The target is a DUF5133 domain-containing protein from Actinomycetes.

Target sequence: MLVPDPKVVRTLLTRYASLRIAQAEREKPQTAGELADVSRALCATMGASSVEEAIVKADALLTASRRAAGGDGDLSLAV

Starting antibody Fv, with its heavy chain (HC) and light chain (LC) each numbered sequentially: VH: QVQLVQSGAEVKKPGASVKVSCKAFGYTFTDHDIHWVRQAPGQGLEWVGWIVIKYNVANYAQKFQGRVTMTRDTSISTAYMELSRLRSDDTAVYYCARMDNEDKPLDIWGQGTMVTVSS VL: DIQMTQSPSSVSASVGDRVTIACRASESVSSELNWYQQRPGKAPQLLIYAASSLQSGVPSRFSGSGSGTDFTLTINSLQPEDFATYYCQQSKYRPWTFGGGTKLEIK

Co-folded model of the target and the binder:
């Protein structure tokens, strides 16, 4: 897949964030395992070698997707 | 007990597609990722890509992007690699291999599937 | 992509010898370097992971060392079953890349 589906990317980021909060609140082996799994999924989806890199790429994709879908669309009534 | 069993050898003409299967035994299939590695006759090992089984998302080496698809069916613990628009230099043994975790790489390998592309 | 260079490409040795195989990465892979053994006609098998950790069931005559860009596989007191091809592989960056292999033959 050359460009990931923004909905898939958003779903993975949301799950990653939720698991990070759960892990910070209470460290559990199951939560650590789930966090590792979603981190690898983010890496695979974004073509990255680390979750930190994957998040940077995912944020950029979602920002670009937001601009393309609804950028100056509200203002495009003038064009 | 833990093993990966691959589908049998394939002979294809240039331009065709091939789909290789990799069935997992003896472990929880969704707990481990599957990687695909190929080896042309007399040559070294080349990473094709990987699939995160739990999330059904895959990523491929750039040279295969657009020609390879990696999928899985969790109901039968099977991963698949499909390679399209085959050419003679795709002739190789294709291996599936299990990733144990982030720090431990490909700990279990399938027996390999020979794919021969000839006119 | 990270280039992995193995040396030597082949080596002849006798049972009981000590053999050292080198692997160099084009960029640091920290300790994410793995070694595989492939016997003729067989799939590769994991020997060493994380540069120096022995996979379960691997004899203690195998050892790995190094970090960053330079890594070594050492086989002490070669046995007949050790005559195979050995590959290093980095797992820090995608695509994962392998060395060209070192074929170990009986002298």
């Amino acid at each position: 897949m050359l460009v990931p589906d923004p909905k898939v990317v958003r779903t993975l980021l949301t799950r990653y964030a939720s698991l990070r909060i759960a892990q910070a609140e209470r460290e559990k082996p199951q939560t650590a395992g789930e966090l590792a799994d979603v981190s690898r999924a983010l890496c695979a989806t974004m073509g990255a070698s680390s979750v930190e890199e994957a998040i940077v790429k995912a944020d950029a994709l979602l920002t670009a997707s937001r601009r393309a879908a609804g950028g100056d669309g509200d203002l495009s009534l003038a064009v | 007990q833990v093993q990966l069993v691959q589908s049998g050898a394939e002979v294809k003409k240039p331009g065709a597609s091939v789909k290789v299967s990799c069935k997992a035994f003896g472990y929880t299939f969704t707990d481990h990722d599957i990687h695909w590695v190929r080896q042309a006759p007399g040559q070294g090992l080349e990473w094709v890509g990987w699939i995160v089984i739990k999330y059904n998302v895959a990523n491929y080496a750039q040279k295969f992007q657009g020609r390879v698809t990696m999928t899985r069916d969790t109901s039968i613990s099977t991963a698949y690699m499909e390679l399209s628009r085959l050419r003679s230099d795709d002739t190789a043994v294709y291996y599936c291999a299990r990733m144990d975790n982030e720090d431990k790489p490909l700990d279990i390998w399938g027996q390999g599937t020979m794919v021969t592309v000839s006119s | 992509d990270i280039q992995m260079t193995q040396s030597p490409s082949s080596v002849s040795a006798s049972v009981g010898d000590r053999v050292t195989i080198a692997c160099r990465a084009s960029e640091s892979v920290s300790s994410e370097l793995n070694w595989y053994q492939q016997r003729p006609g067989k799939a590769p098998q994991l020997l060493i992971y994380a540069a120096s950790s022995l996979q379960s069931g691997v004899p203690s005559r195998f050892s790995g060392s190094g970090s960053g860009t330079d890594f070594t596989l050492t086989i002490n007191s070669l046995q007949p079953e050790d005559f195979a091809t050995y590959y290093c592989q980095q797992s820090k960056y995608r695509p994962w890349t392998f060395g060209g292999g070192t074929k170990l033959e009986i002298k």

Every structure and binding outcome described here is a computed prediction, not a measurement.

Step 1 is HC V57L, in CDR-H2. With it, the binder's predicted hold on the target loosens sharply. The valine rests against target A41, while the leucine variant has no reliable placement on the target. Leucine is also hydrophobic but reaches farther, so space may be tight here. The starting sequence remains the working design, the best so far and the base for the next step.

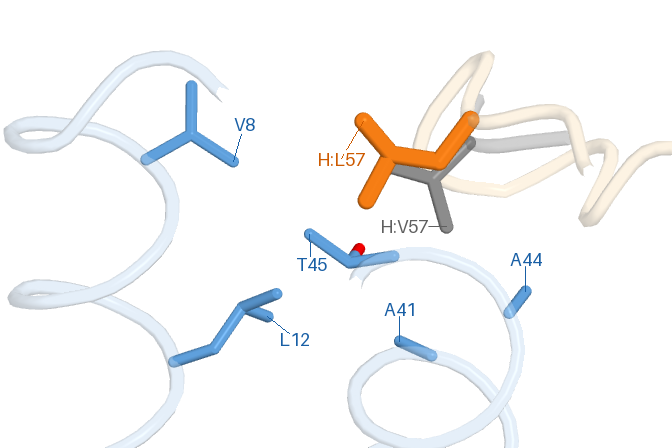
HC V57L near target A41, A44 and T45, with the old side chain in gray, the new one in orange and target residues in blue. The close-ups each come from a single predicted structure, whose polar contacts are dashed; the text counts only contacts that most of the models share.

Step 2 combines HC D33N, Y55T and N59D with LC R94Y. Benchmarked against the working design, the variant ranks far lower for predicted binding and is dropped. HC D33, in CDR-H1, gives up the charge behind its salt bridge to target R40. HC Y55, in CDR-H2, loses a ring that lies against target L12, R15, D37, V38 and A41. No convincing complex emerges, and any of the four substitutions could contribute.

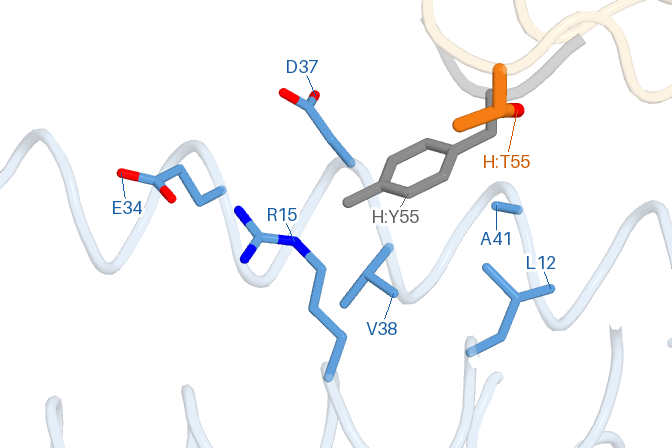
HC Y55T overlaid on the earlier pose, near target L12, R15, D37, V38 and A41.

Step 3 makes HC Y55D and A58T, plus LC Y93R and R94T. Against the working design, this set likely loses on binding by a wide computed margin, so it is discarded. The binder sits differently: the two CDR-L3 positions leave target S49 and hydrogen-bond to target A24 and E27 instead. HC D55 touches target G33 and lies close to target D37. Trading a broad aromatic contact for neighboring negative charges is a plausible part of the cost.

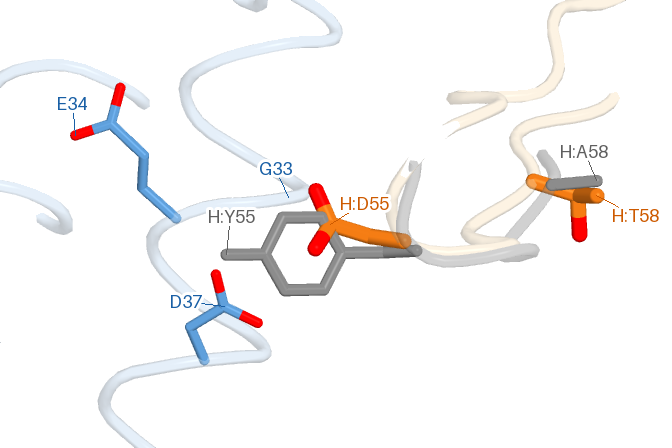
HC Y55D and A58T with target G33, E34 and D37, the old binder overlaid on the new pose.

Step 4 tries HC Y55N alone. Under this substitution, modelled binding is much worse, and the tyrosine stays. Besides covering a helical patch of the target, the tyrosine hydrogen-bonds to target R15. Asparagine can form hydrogen bonds too, but it is shorter and offers little nonpolar surface. That may be why the variant finds no dependable pose.

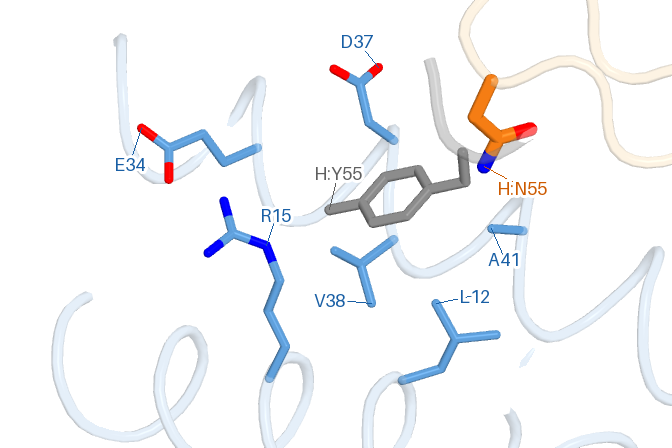
HC Y55N with target L12, R15, D37, V38 and A41.

Step 5 is HC W50L, in CDR-H2. With leucine here, the expected grip on the target weakens greatly, so the tryptophan is retained. Its broad, flat ring lies against target R40 and A44. The variant cannot be placed with confidence, suggesting that a smaller aliphatic side chain is a poor stand-in for that surface.

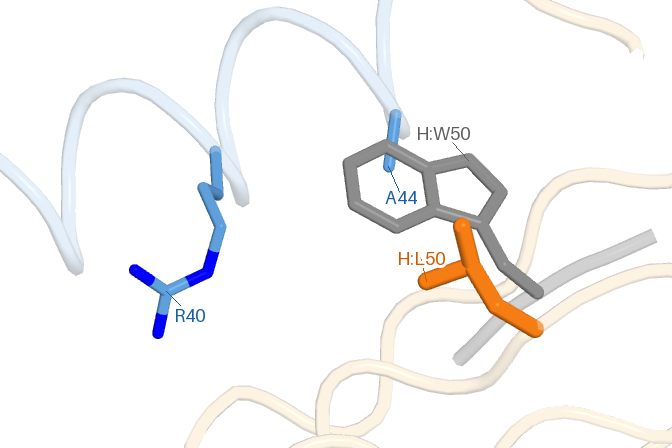
HC W50L beside target R40 and A44.

Step 6 brings together HC D33Y, K54F and N59P with LC Y93A. Compared with the working design, it ranks far lower for computed binding and is set aside. The substitutions rule out two salt bridges, from HC D33 to target R40 and from HC K54 to target D37. Proline also lacks the amide that lets HC N59 hydrogen-bond to the backbone of target A44. The pose is uncertain, and these costs cannot be separated.

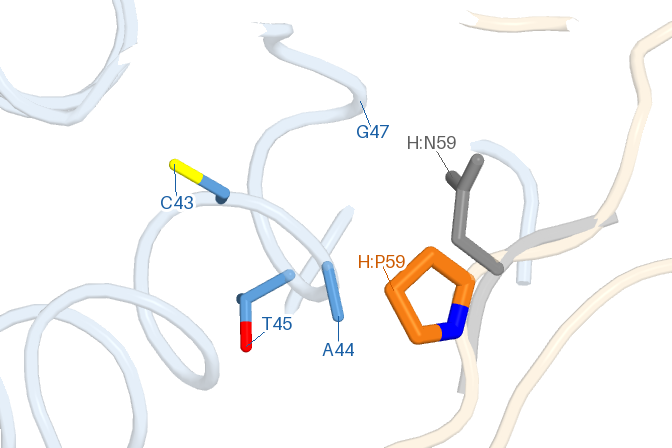
HC N59P overlaid on the earlier pose, near target C43, A44, T45 and G47.

Step 7 is LC E32K, a charge reversal in CDR-L1. Against the working design, it is predicted to lose heavily on binding, and the glutamate stays. LC E32 has no consistent contact with the target, yet the lysine variant has no trustworthy pose. Direct contacts do not explain this, though a shift in the binder's surface charge might.

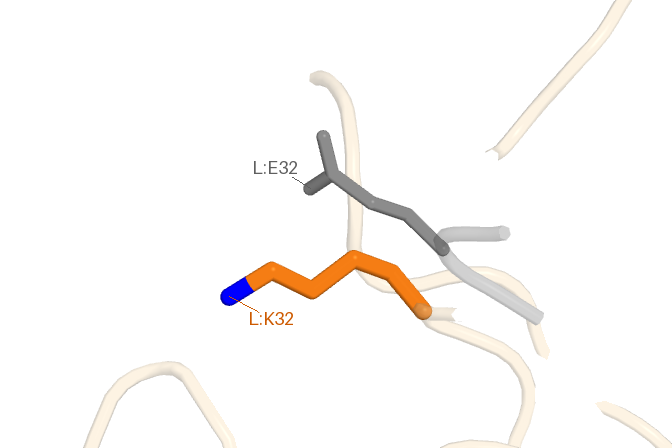
LC E32K, with no target residue near enough to draw.

Step 8 combines HC V57L, N59D and E102R with LC Y93A. Under these substitutions, predicted binding is far worse, and none is kept. The old side chains meet target A41, A44 and S49, while HC E102 grazes target A36 and R40. No clear pose survives. Arginine near target R40 could be repelled, but HC V57L already causes a large predicted loss by itself.

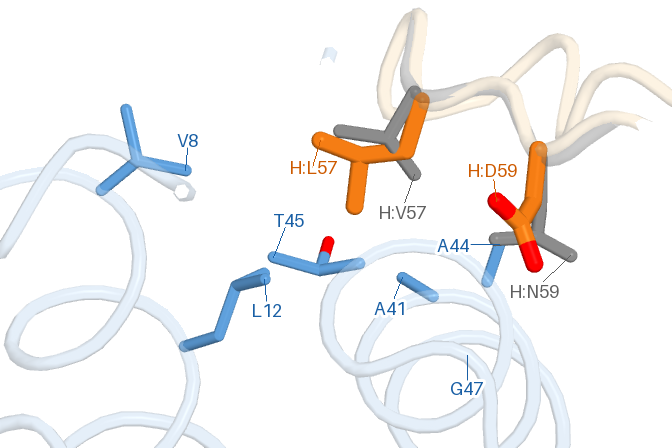
HC V57L and N59D overlaid on the earlier pose, near target A41, A44, T45 and G47.

Step 9 is HC K104D, a charge reversal in CDR-H3. With it, the modelled hold on the target tightens, and the variant becomes the working design. Neither residue makes a lasting target contact. Elsewhere, HC N101 settles against target R40, while HC Y55 stops packing against target R15 but keeps its hydrogen bond. The benefit appears indirect: removing a positive charge may help the loop approach target R40.

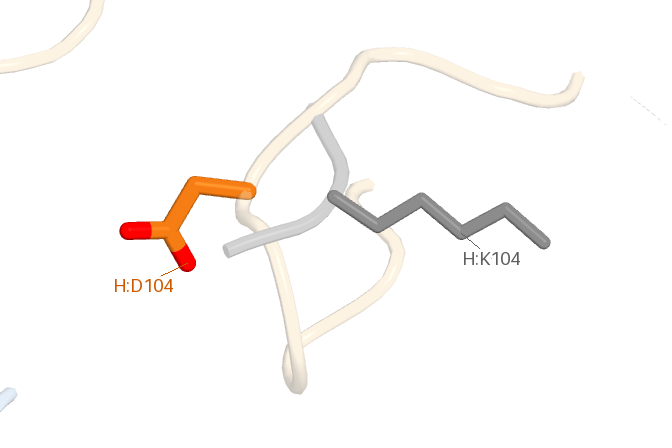
HC K104D, with no target residue within drawing range.

Step 10 makes HC W50I, V57Q and N101W, plus LC R94V. Benchmarked against the new working design, it ranks far lower for expected binding and is dropped. It removes the HC W50 ring, puts a polar group where valine meets target A41, and adds bulk where HC N101 meets target R40. Each could disturb the fit, but there is no credible pose to show how.

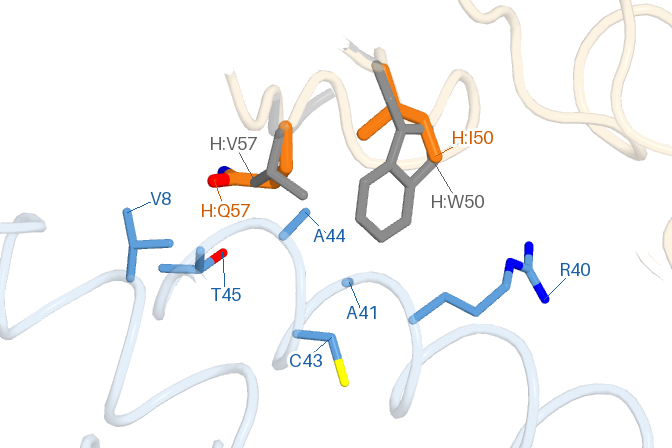
HC V57Q and W50I overlaid on the earlier pose, near target R40, A41, A44 and T45.

Step 11 tries HC Y55R, V57A, N59S and N101T. Against the working design, the set likely loses on binding, by a large predicted margin, and is not adopted. Its placement is unresolved. Arginine brings a charge to the position that covers the nonpolar target residues L12 and V38, while the shorter alanine and serine may fall short of target A41 and A44.

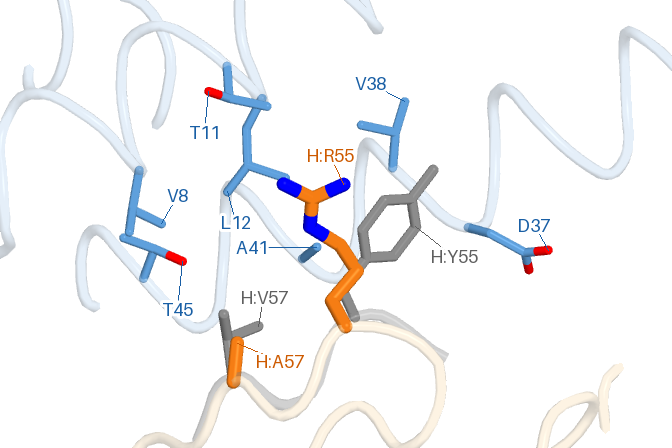
HC Y55R and V57A overlaid on the earlier pose, near target L12, D37, V38 and A41.

Step 12 joins HC K54R, Y55I and N59Y with LC Y93Q. Under this combination, computed binding is much worse, leaving the working design unchanged. Arginine could in principle preserve the salt bridge to target D37. Isoleucine, however, cannot hydrogen-bond to target R15, and tyrosine may crowd target A44. Without a firm pose, these remain inferences.

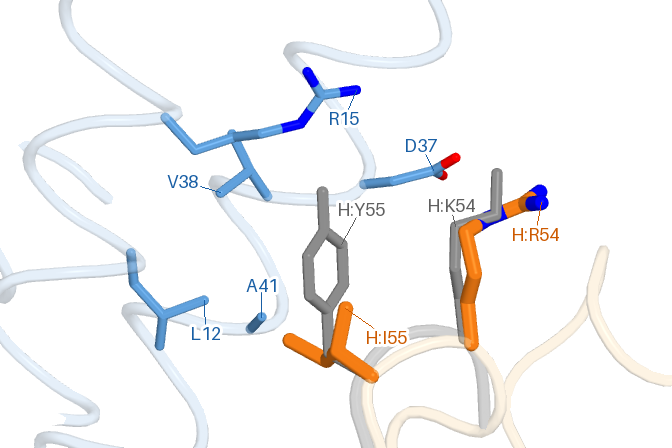
HC Y55I and K54R overlaid on the earlier pose, near target L12, R15, D37 and V38.

Step 13 changes CDR-H3 through HC D100N, E102D, D104M and P105A. With these substitutions, the predicted hold on the target tightens, and all four enter the working design. None of the old residues touches the target consistently, and among the new ones only HC M104 brushes target R40. The loop sheds two negative charges and a rigid proline, so it may settle differently. The contacts explain little, and no single substitution can take the credit.

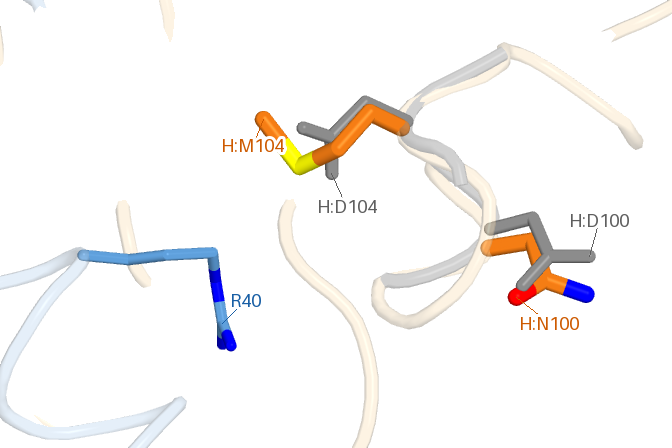
HC D104M and D100N with target R40.

Step 14 is HC A58L, in CDR-H2. Set beside the working design, the variant ranks far lower for modelled binding, so alanine stays. Alanine just grazes target A44, and leucine adds only a faint touch on target T45. Meanwhile, HC V52 loses its contact with target R40, and LC R94 loses its backbone hydrogen bond to target S49. The extra bulk may nudge the interface out of alignment.

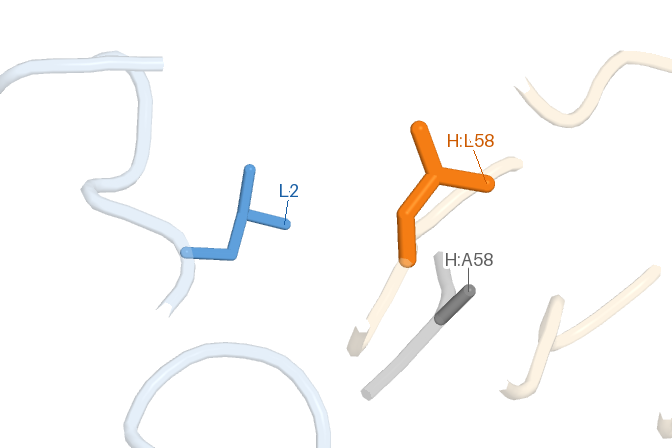
HC A58L with target L2.

Step 15 changes CDR-H3 through HC N100G, D103G, M104D and L106F. Against the working design, it is expected to lose badly on binding and is discarded. HC D33 gains packing against target R40 and LC R94 a hydrogen bond to the backbone of target A48, but HC positions 101 and 104 both lose touch with target R40. Two glycines may make the loop too flexible. Aspartate at HC 104 improves on lysine in step 9, so it is not an obvious culprit.

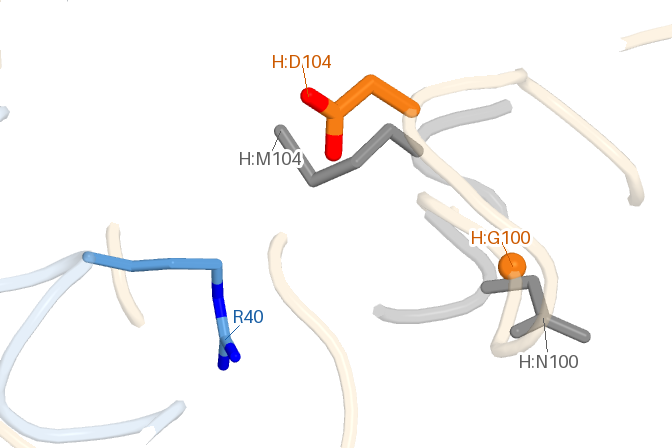
HC M104D and N100G with target R40.

Step 16 combines HC D33G, Y55I and V57Y with LC K92L. Under these substitutions, predicted binding is far worse, and none carries forward. The groups that pair with target R40 and R15 are gone, and a large ring replaces the valine against target A41. LC K92 only skims target S49. The variant has no well-defined pose, and the damage may have several sources.

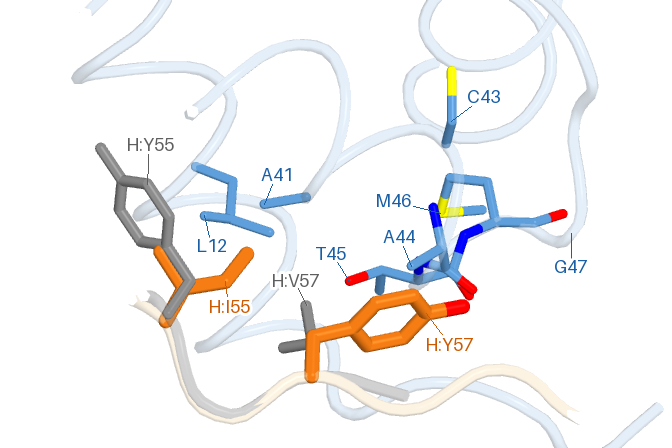
HC Y55I and V57Y overlaid on the earlier pose, near target L12, A41, A44 and T45.

Step 17 tries HC D33N alone. With it, the computed hold on the target loosens drastically, so the aspartate remains. Asparagine has nearly the same size and shape but cannot form the salt bridge to target R40, and the binder no longer has a reliable placement. This close comparison suggests that the charge itself matters.

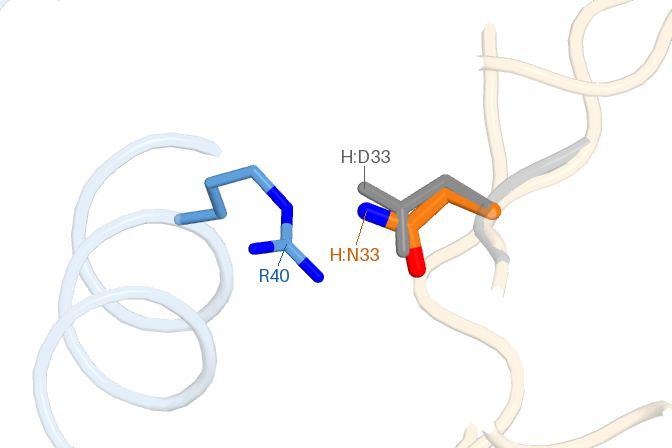
HC D33N overlaid on the earlier pose, beside target R40.

Step 18 is HC N101K, in CDR-H3. Benchmarked against the working design, the variant ranks lower for predicted binding and is not kept. The asparagine rests against target R40, whereas lysine only brushes target D37 and R40. HC M99 picks up a contact with target R40, apparently too little to compensate. A long, positive side chain probably sits uneasily beside that arginine.

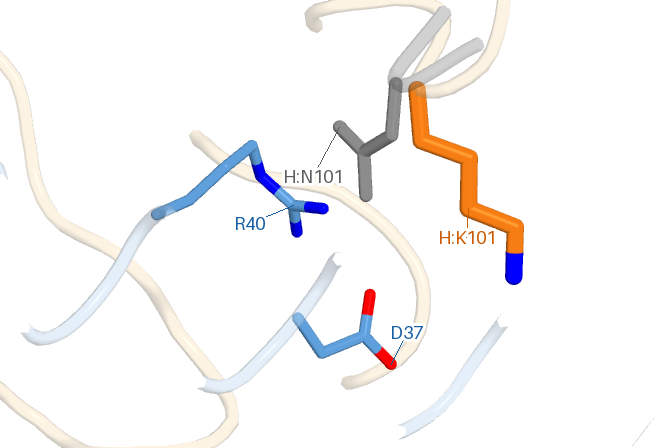
HC N101K near target D37 and R40.

The best design overall comes from step 13 and ranks far above the start for predicted binding. It differs from the start by HC D100N, E102D, K104M and P105A, all in CDR-H3.

Final sequence: VH: QVQLVQSGAEVKKPGASVKVSCKAFGYTFTDHDIHWVRQAPGQGLEWVGWIVIKYNVANYAQKFQGRVTMTRDTSISTAYMELSRLRSDDTAVYYCARMNNDDMALDIWGQGTMVTVSS VL: DIQMTQSPSSVSASVGDRVTIACRASESVSSELNWYQQRPGKAPQLLIYAASSLQSGVPSRFSGSGSGTDFTLTINSLQPEDFATYYCQQSKYRPWTFGGGTKLEIK

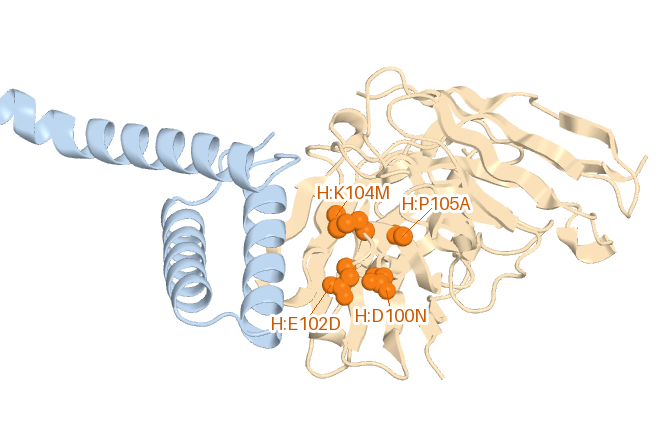
The whole final complex, with the target in pale blue, the binder in pale orange and side chains that differ from the start as orange spheres.

For this target, the predictions favor a binder that matches both the charges and the shape of the helical surface from target D37 to A44. That means a negative side chain at HC 33 for target R40, a broad tryptophan at HC 50 against target A44, and a compact valine at HC 57 against target A41. It also means tyrosine at HC 55, covering target L12, D37, V38 and A41 while hydrogen-bonding to target R15. Single substitutions support each of these choices, along with a small residue at HC 58 and asparagine over lysine at HC 101.

Other contacts in the final model are never tested alone. HC K54 forms a salt bridge with target D37, HC V52 rests on target R40 and A41, and HC N59 hydrogen-bonds to the backbone of target A44. Framework residue HC Q65 touches target M1, and LC Y93 and R94 engage the target's loop at S49.

The predictions argue against adding bulk at HC 57 or 58, removing the rings at HC 50 or 55, neutralizing HC D33, and placing lysine at HC 101, HC 104 or LC 32. They favor keeping the CDR-H1 and CDR-H2 contacts intact while tuning the CDR-H3 residues just outside the interface, in ways that leave HC N101 against target R40.